Designing a nanobody against an HPt domain-containing protein

The target is an HPt domain-containing protein from Tepidamorphaceae.

Target sequence: MEKRMGRSANTHRTPEAISVTPTAPPVDLVHLTRHSLGDTELEREVLQLFVAQSSVYLNRLKEASNGEQWRRATRTISGAARGIGAWNLAASADTAALFGHNVEDDRSRNAIIDVENQITLVNAYIRSLFLIH

Starting nanobody, numbered sequentially rather than by an antibody scheme: EVQLVESGGGLVQAGGFLRLSCELRGSTSRLLGVAWFRQAPGKEREFVAGMNYFTYYAEFVKGRFTISRDNAKSTVYLQMSSLKPEDTAIYFCARSDDFFQVEYPEDFDYWGRGTQVTVSS

Co-folded model of the target and the binder:
């Protein structure tokens, strides 16, 4: 009997498999190692710098008072995220960029919240790497 | 405070090559968020190549230039080959405090004075 054919064995994973991004760590360390050419001291340094700078980046987004400031803030977060392989954070920043700065738009407020949540996840992950190693 | 010191410009014949250097000095020695821009007479400053973890090149580069770094010397290089008269310009090194920004001149906080590259026919 096929409970959805052979793909039924995949049914417990189907909602997760439908996700564009597999359940992956908040930072893609393979990406980081590939582009650092295996320089682990550079990798550590850049991850630590991201943690140190991420609140500055977030505050710039929260405090943006016009479209140019908003656009620079979202570009900065997206670029920093892509640089360390934080793909979900980059996607949140790109989504924020699509909404633009609009003080009456709940979507802009929610976009800031989403970016902040992703930064929190990324920073917690990075900190966990240095506590163990 | 933060200083960018370019060197390596000069006069070269078409088809030639040149290596520009940008030494970063100051309280931050990171070689990320650094880019080369150029400005020909009568034109706006335009992006040439930039670096964060990724390297980025303007379309007109078409594999002729390579950006690289030497962390020990706090120096970023632009190796230019197959030079054309159209490459004649002042080349500027720029640094962003946001070190992941590499393409938009308005996002860069520190600029060198530039080095002249002249490519003769």
């Amino acid at each position: 009997m096929e409970k959805r054919m052979g793909r039924s064995a995949n049914t417990h994973r189907t909602p997760e498999a439908i996700s564009v991004t597999p359940t992956a760590p908040p930072v893609d360390l393979v990406h980081l190692t590939r582009h650092s050419l295996g320089d682990t001291e550079l990798e550590r340094e850049v991850l630590q710098l991201f943690v140190a700078q991420s609140s500055v980046y977030l505050n710039r987004l929260k405090e943006a008072s016009n479209g140019e400031q908003w656009r620079r803030a979202t570009r900065t977060i997206s670029g920093a995220a892509r640089g360390i392989g934080a793909w979900n954070l980059a996607a949140s920043a790109d989504t924020a960029a699509l909404f633009g700065h609009n003080v009456e738009d709940d979507r802009s407020r929610n976009a800031i919240i989403d970016v902040e949540n992703q930064i929190t996840l990324v920073n917690a992950y990075i900190r966990s790497l240095f506590l163990i190693h | 405070e933060v200083q960018l010191v370019e060197s390596g410009g000069g006069l070269v014949q078409a088809g030639g090559f040149l290596r520009l250097s940008c030494e970063l000095r100051g309280s931050t020695s990171r070689l990320l968020g650094v880019a080369w821009f150029r400005q020909a007479p009568g034109k706006e400053r335009e992006f040439v190549a930039g670096m964060n973890y990724f390297t980025y090149y303007a379309e007109f580069v078409k594999g002729r230039f390579t950006i690289s770094r030497d962390n020990a010397k706090s120096t970023v290089y632009l190796q230019m080959s197959s030079l054309k008269p159209e490459d004649t310009a002042i080349y500027f090194c720029a640094r962003s405090d946001d070190f992941f920004q590499v393409e938009y001149p308005e996002d860069f906080d520190y600029w060198g004075r530039g080095t002249q590259v002249t490519v003769s026919s």

Every structure here, and every gain, loss or unchanged result, is computed rather than measured.

Problem: What does Y53S, in the binder's CDR2, do to the starting design?

Solution: Predicted affinity stays about the same. With either tyrosine or serine, the nanobody has no reliable placement on the target, so there are no contacts to compare. The starting design remains the current lead.

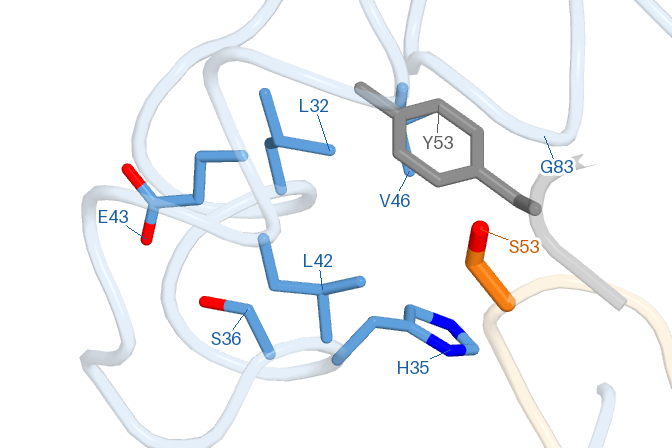
Y53S, with the old side chain in gray, the new one in orange, and target residues including His35, Leu42 and Val46 in blue. The close-ups each come from a single predicted structure, whose polar contacts are dashed; some don't hold up in repeat predictions, and the text doesn't count them.

Problem: Does shortening an acidic side chain in CDR3, with E106D, make a difference?

Solution: The mutant is predicted to bind more tightly and becomes the current lead. The nanobody now takes up a defined position, with its Asp106 just grazing target Arg72. So faint a contact does not by itself explain the gain.

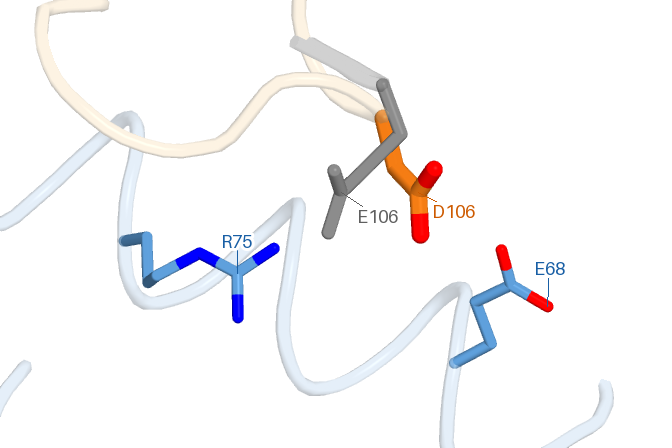
E106D, shown with target Glu68 and Arg75.

Problem: What happens when CDR3 takes S96E, D98V and D109W together?

Solution: Predicted affinity falls steeply, and all three are dropped. In the current lead, binder Ser96 only brushes target Arg72, but binder Asp109 forms a salt bridge with it. Binder Asp98 pairs with target Arg60 and Arg72 and rests on target Thr76. The mutant cannot be placed reliably, perhaps because those charge pairs are gone, though no single substitution can be blamed.

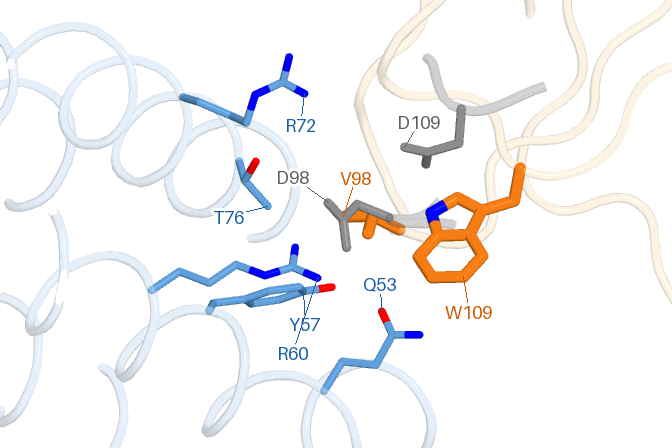
D98V and D109W, with target residues including Arg60, Arg72 and Thr76.

Problem: F100Y adds a hydroxyl to a CDR3 ring. How does the mutant fare?

Solution: Computed binding is essentially unchanged, so phenylalanine stays. Binder Phe100 lies against target Tyr57 and Ala80. Tyrosine keeps both and reaches target Gly79 as the nanobody shifts, which suggests that the hydroxyl is accommodated but adds little.

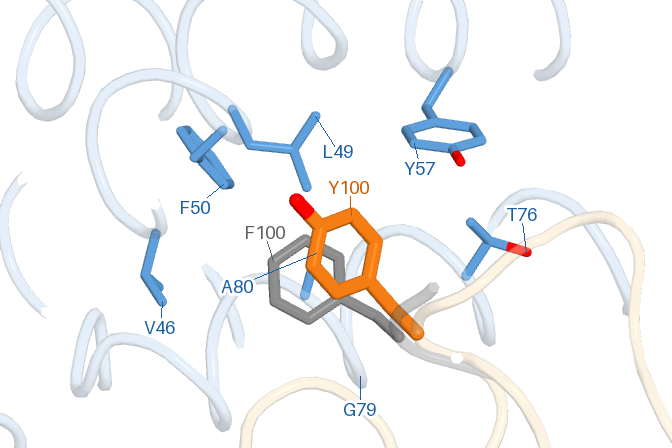
F100Y among target residues including Tyr57, Gly79 and Ala80.

Problem: What does the CDR3 substitution D109Y do?

Solution: It is computed to be unfavorable and is not kept. A neutral ring cannot replace the salt bridge from binder Asp109 to target Arg72, and the binding position becomes uncertain. Either lost charge or added bulk could be responsible.

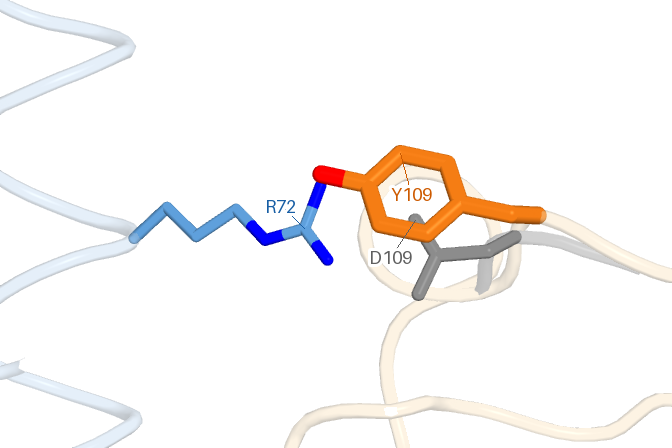
D109Y laid onto the earlier design's pose, with target Arg72.

Problem: F100L trades a CDR3 ring for a branched hydrophobic side chain. What follows?

Solution: There is a large predicted loss, and the current lead stands. Where binder Phe100 sits against target Tyr57 and Ala80, leucine yields no convincing complex. Since tyrosine is tolerated, the site seems to need a broad aromatic face as well as hydrophobicity.

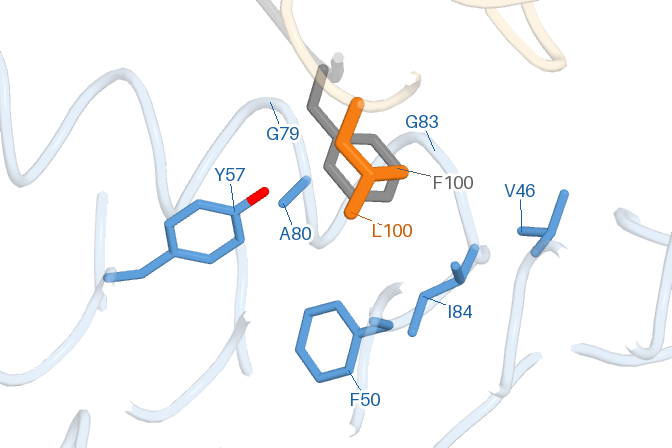
F100L, with target residues including Phe50, Tyr57 and Ala80.

Problem: How does the binder respond to Q101M, also in CDR3?

Solution: It is predicted to bind more weakly, so glutamine is retained. Binder Gln101 both leans on target Thr76 and hydrogen-bonds to it. Methionine has similar reach but lacks the amide, which may be why the mutant finds no settled position.

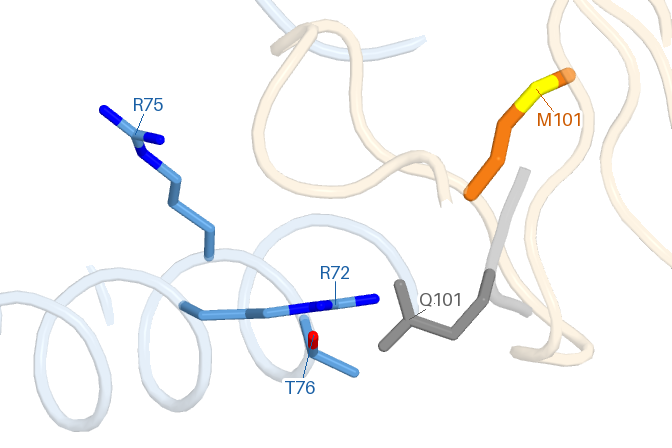
Q101M, with target Arg72, Arg75 and Thr76.

Problem: What about a small polar residue in CDR3, through D109S?

Solution: Predicted affinity falls, and aspartate stays. Serine cannot form the salt bridge with target Arg72, and the complex is poorly defined. Small serine and bulky tyrosine both fall short, pointing to the missing charge as the likely cause.

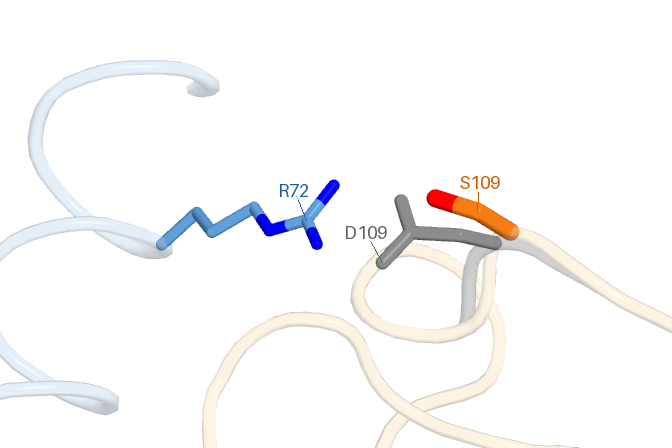
D109S laid onto the earlier design's pose, with target Arg72.

Problem: Y53W enlarges an aromatic side chain in CDR2. What is the effect?

Solution: The mutant is predicted to bind far more tightly and becomes the current lead. Binder Tyr53 touches target Leu42 and Val46. Tryptophan keeps these and extends to target Leu32, His35, Ser36 and Gly83, so its fused rings probably fill this space between helices more completely.

The nanobody also shifts. Its CDR1 residue Arg30 gains salt bridges with target Asp39 and Glu45 and settles against target Leu42. Meanwhile, binder Asp98 gives up its salt bridges with target Arg60 and Arg72, and binder Phe100 leaves target Tyr57. One substitution can thus rearrange contacts across all three loops.

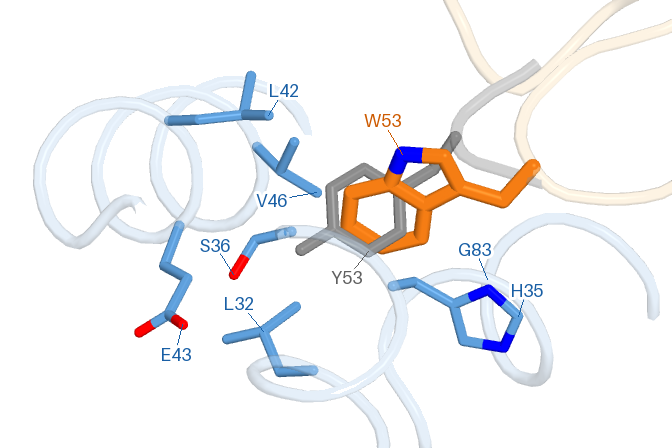
Y53W, with target residues including Leu32, His35, Leu42, Val46 and Gly83.

Problem: Where does W53F, another aromatic choice at that CDR2 position, leave the design?

Solution: Predicted affinity drops sharply, so tryptophan is kept. The broad contact of binder Trp53, from target His35 across to Val46 and Gly83, gives way to an uncertain placement. Together with the serine and tyrosine versions, this suggests that the size and shape of the indole matter.

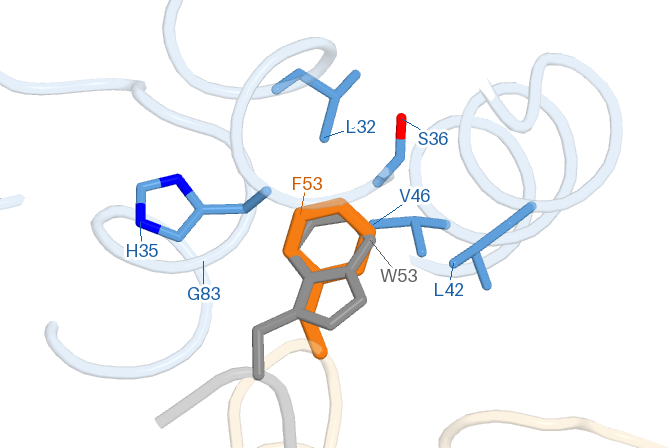
W53F, with target residues including His35, Val46 and Gly83.

Problem: Next door in CDR2, F54M replaces a ring with a flexible chain. What results?

Solution: The result is a predicted loss, and the mutant is set aside. Both side chains rest on target His31 and His35, but the nanobody moves. Binder Phe99 meets target Leu49, binder Phe100 regains target Tyr57, and binder Asp107 pairs with target Arg75. In exchange, binder Leu31 leaves target Val46, and binder Asp98 loses its hydrogen bond and packing with target Gln53. This mixed trade offers no clear explanation.

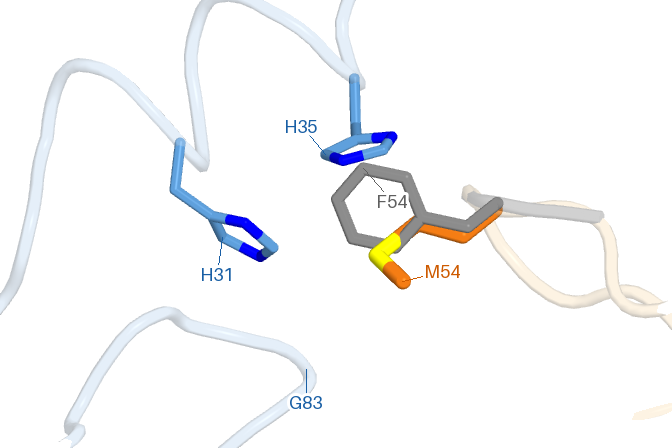
F54M with the old binder laid onto the new pose, alongside target His31, His35 and Gly83.

Problem: What does D98V do in CDR3 when made alone?

Solution: It is computed to be strongly unfavorable and is discarded. In the current lead, binder Asp98 lies against target Gln53 and Tyr57 and hydrogen-bonds to both. Valine's side chain cannot make such bonds, a plausible reason why no dependable complex emerges.

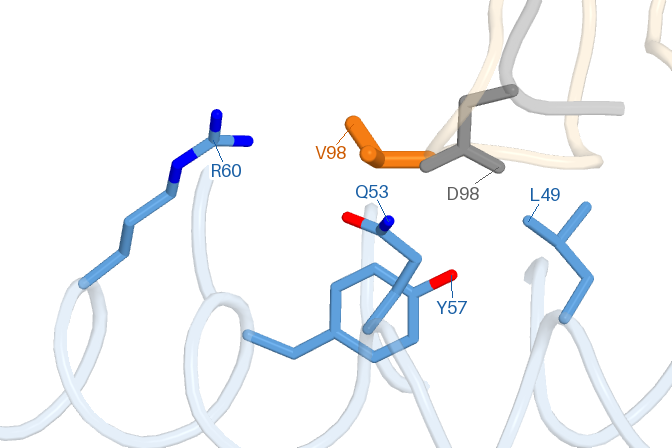
D98V, with target Leu49, Gln53, Tyr57 and Arg60.

Problem: Suppose the binder takes L32V in CDR1, F54M in CDR2 and Y104D in CDR3. What then?

Solution: Predicted affinity rises greatly, and all three enter the current lead. Binder position 32 has no lasting target contact before or after, and binder Met54, like the phenylalanine, rests on target His31 and His35. Binder Tyr104 lies against target Arg72, whereas aspartate forms salt bridges with target Arg72 and Arg75.

Elsewhere, binder Trp53 and Gln101 gain hydrogen bonds to the backbone of target Gly83 and Thr76, respectively, and binder Phe99 reaches target Val46. Binder Leu31, Asp98 and Gln101 lose their respective packing against target Val46, Gln53 and Tyr57. The new charge pairing is an attractive explanation, especially as F54M alone is a predicted loss, but no mutant isolates Y104D or L32V.

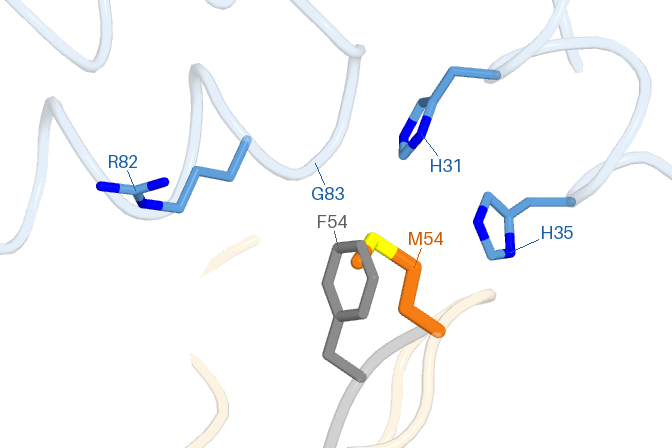
F54M, with target His31, His35, Arg82 and Gly83.

Problem: D106E restores the original CDR3 glutamate. How does it compare now?

Solution: Predicted affinity holds level, and aspartate stays. Binder Asp106 only skims target Arg72, while the longer glutamate lies against it and forms a salt bridge. An added contact need not bring a gain, and the earlier advantage of aspartate apparently depends on the surrounding sequence.

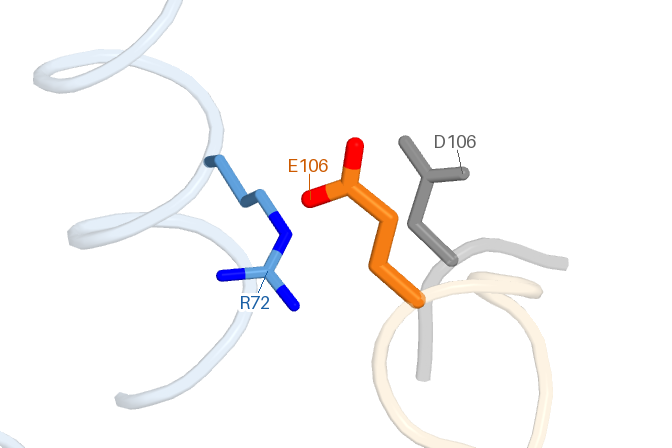
D106E, with target Arg72.

Problem: What comes of placing a ring in CDR1 with S29F?

Solution: The substitution is computed to be neutral and is not adopted. Neither serine nor phenylalanine makes a persistent contact with the target, which probably explains the indifference.

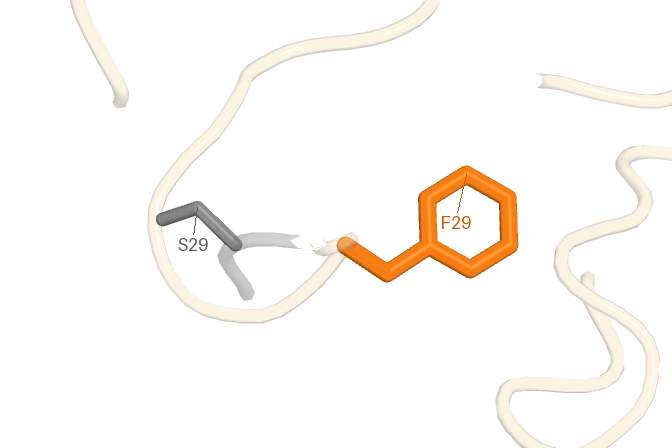
S29F, with no target residue close enough to be drawn.

Problem: D106L makes a CDR3 position hydrophobic. How does that play out?

Solution: The mutant is predicted to bind far more weakly, leaving the current lead in place. Both side chains merely graze target Arg72, though binder Gln101 loses its hydrogen bond to the backbone of target Thr76. An acid may suit this positively charged neighborhood better, but the contacts hardly account for so large an effect.

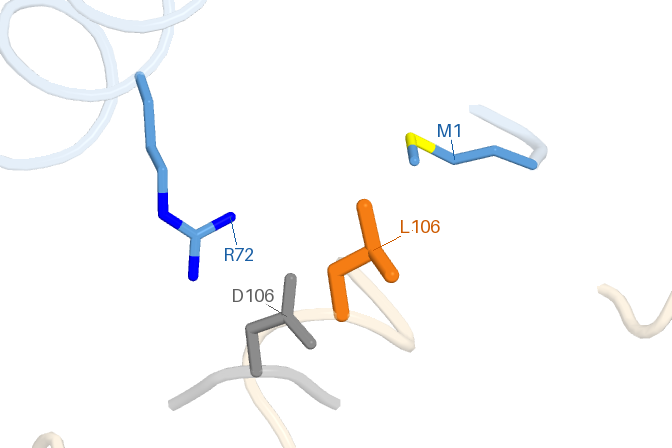
D106L, with target Met1 and Arg72.

Problem: What is the combined effect of T28S in CDR1 with D106E and F108L in CDR3?

Solution: A large predicted loss follows, and none is kept. Binder positions 28 and 108 make no sustained target contact in either form. Binder Glu106 now lies near the like charge of target Glu68, whereas aspartate brushes target Arg72.

Binder Leu31 and Met54 gain packing against target Val46 and Gly83, respectively, and binder Asp98 pairs with target Arg60. However, binder Trp53 loses target Ser36, and binder Phe99 and Phe100 both leave target Val46. Repulsion and looser aromatic packing may contribute, but D106E alone is computed to be neutral, so the loss cannot be pinned on it.

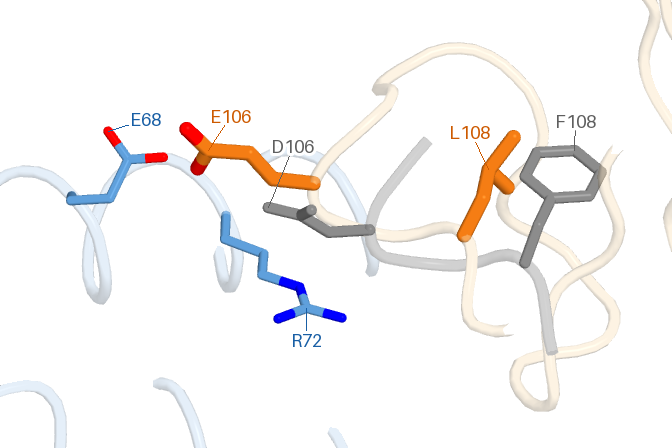
D106E and F108L, with target Glu68 and Arg72.

The best design overall carries L32V, Y53W, F54M, Y104D and E106D, and is predicted to bind far more tightly than the start, with a well-defined modelled interface.

Final sequence: EVQLVESGGGLVQAGGFLRLSCELRGSTSRLVGVAWFRQAPGKEREFVAGMNWMTYYAEFVKGRFTISRDNAKSTVYLQMSSLKPEDTAIYFCARSDDFFQVEDPDDFDYWGRGTQVTVSS

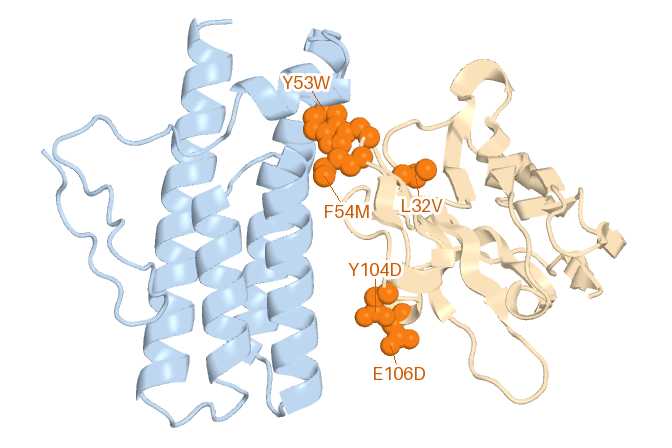
The final complex, with the target in pale blue, the binder in pale orange and side chains that differ from the start as orange spheres.

Against this target, the predictions favor an aromatic core flanked by polar and charged contacts. Binder position 53 does best with tryptophan, which spans target Leu32, His35, Ser36, Leu42 and Val46 and hydrogen-bonds to the backbone of target Gly83. Binder position 100 appears to need a ring, and its phenylalanine ends up against target Val46, Leu49, Phe50, Ala80 and Ile84. Binder Phe99 and Met54 extend this packing, although methionine is carried forward only in combination.

Around that core, the predictions favor hydrogen bonds from binder Asp98 to target Tyr57 and from binder Gln101 to target Thr76. They also favor an acidic CDR3 facing target Arg72 and Arg75, where binder Asp104 and Asp107 supply the salt bridges. Either acid can serve at binder position 106 in the final design, and aspartate is preferred at 109 where tested, although its salt bridge is absent from the final interface. In CDR1, binder Arg30 complements target Asp39 and Glu45.

The changes to avoid, by these predictions, are a smaller ring at binder position 53, leucine at 100, nonpolar replacements at 98 or 101, and removal of the negative charge at 106 or 109.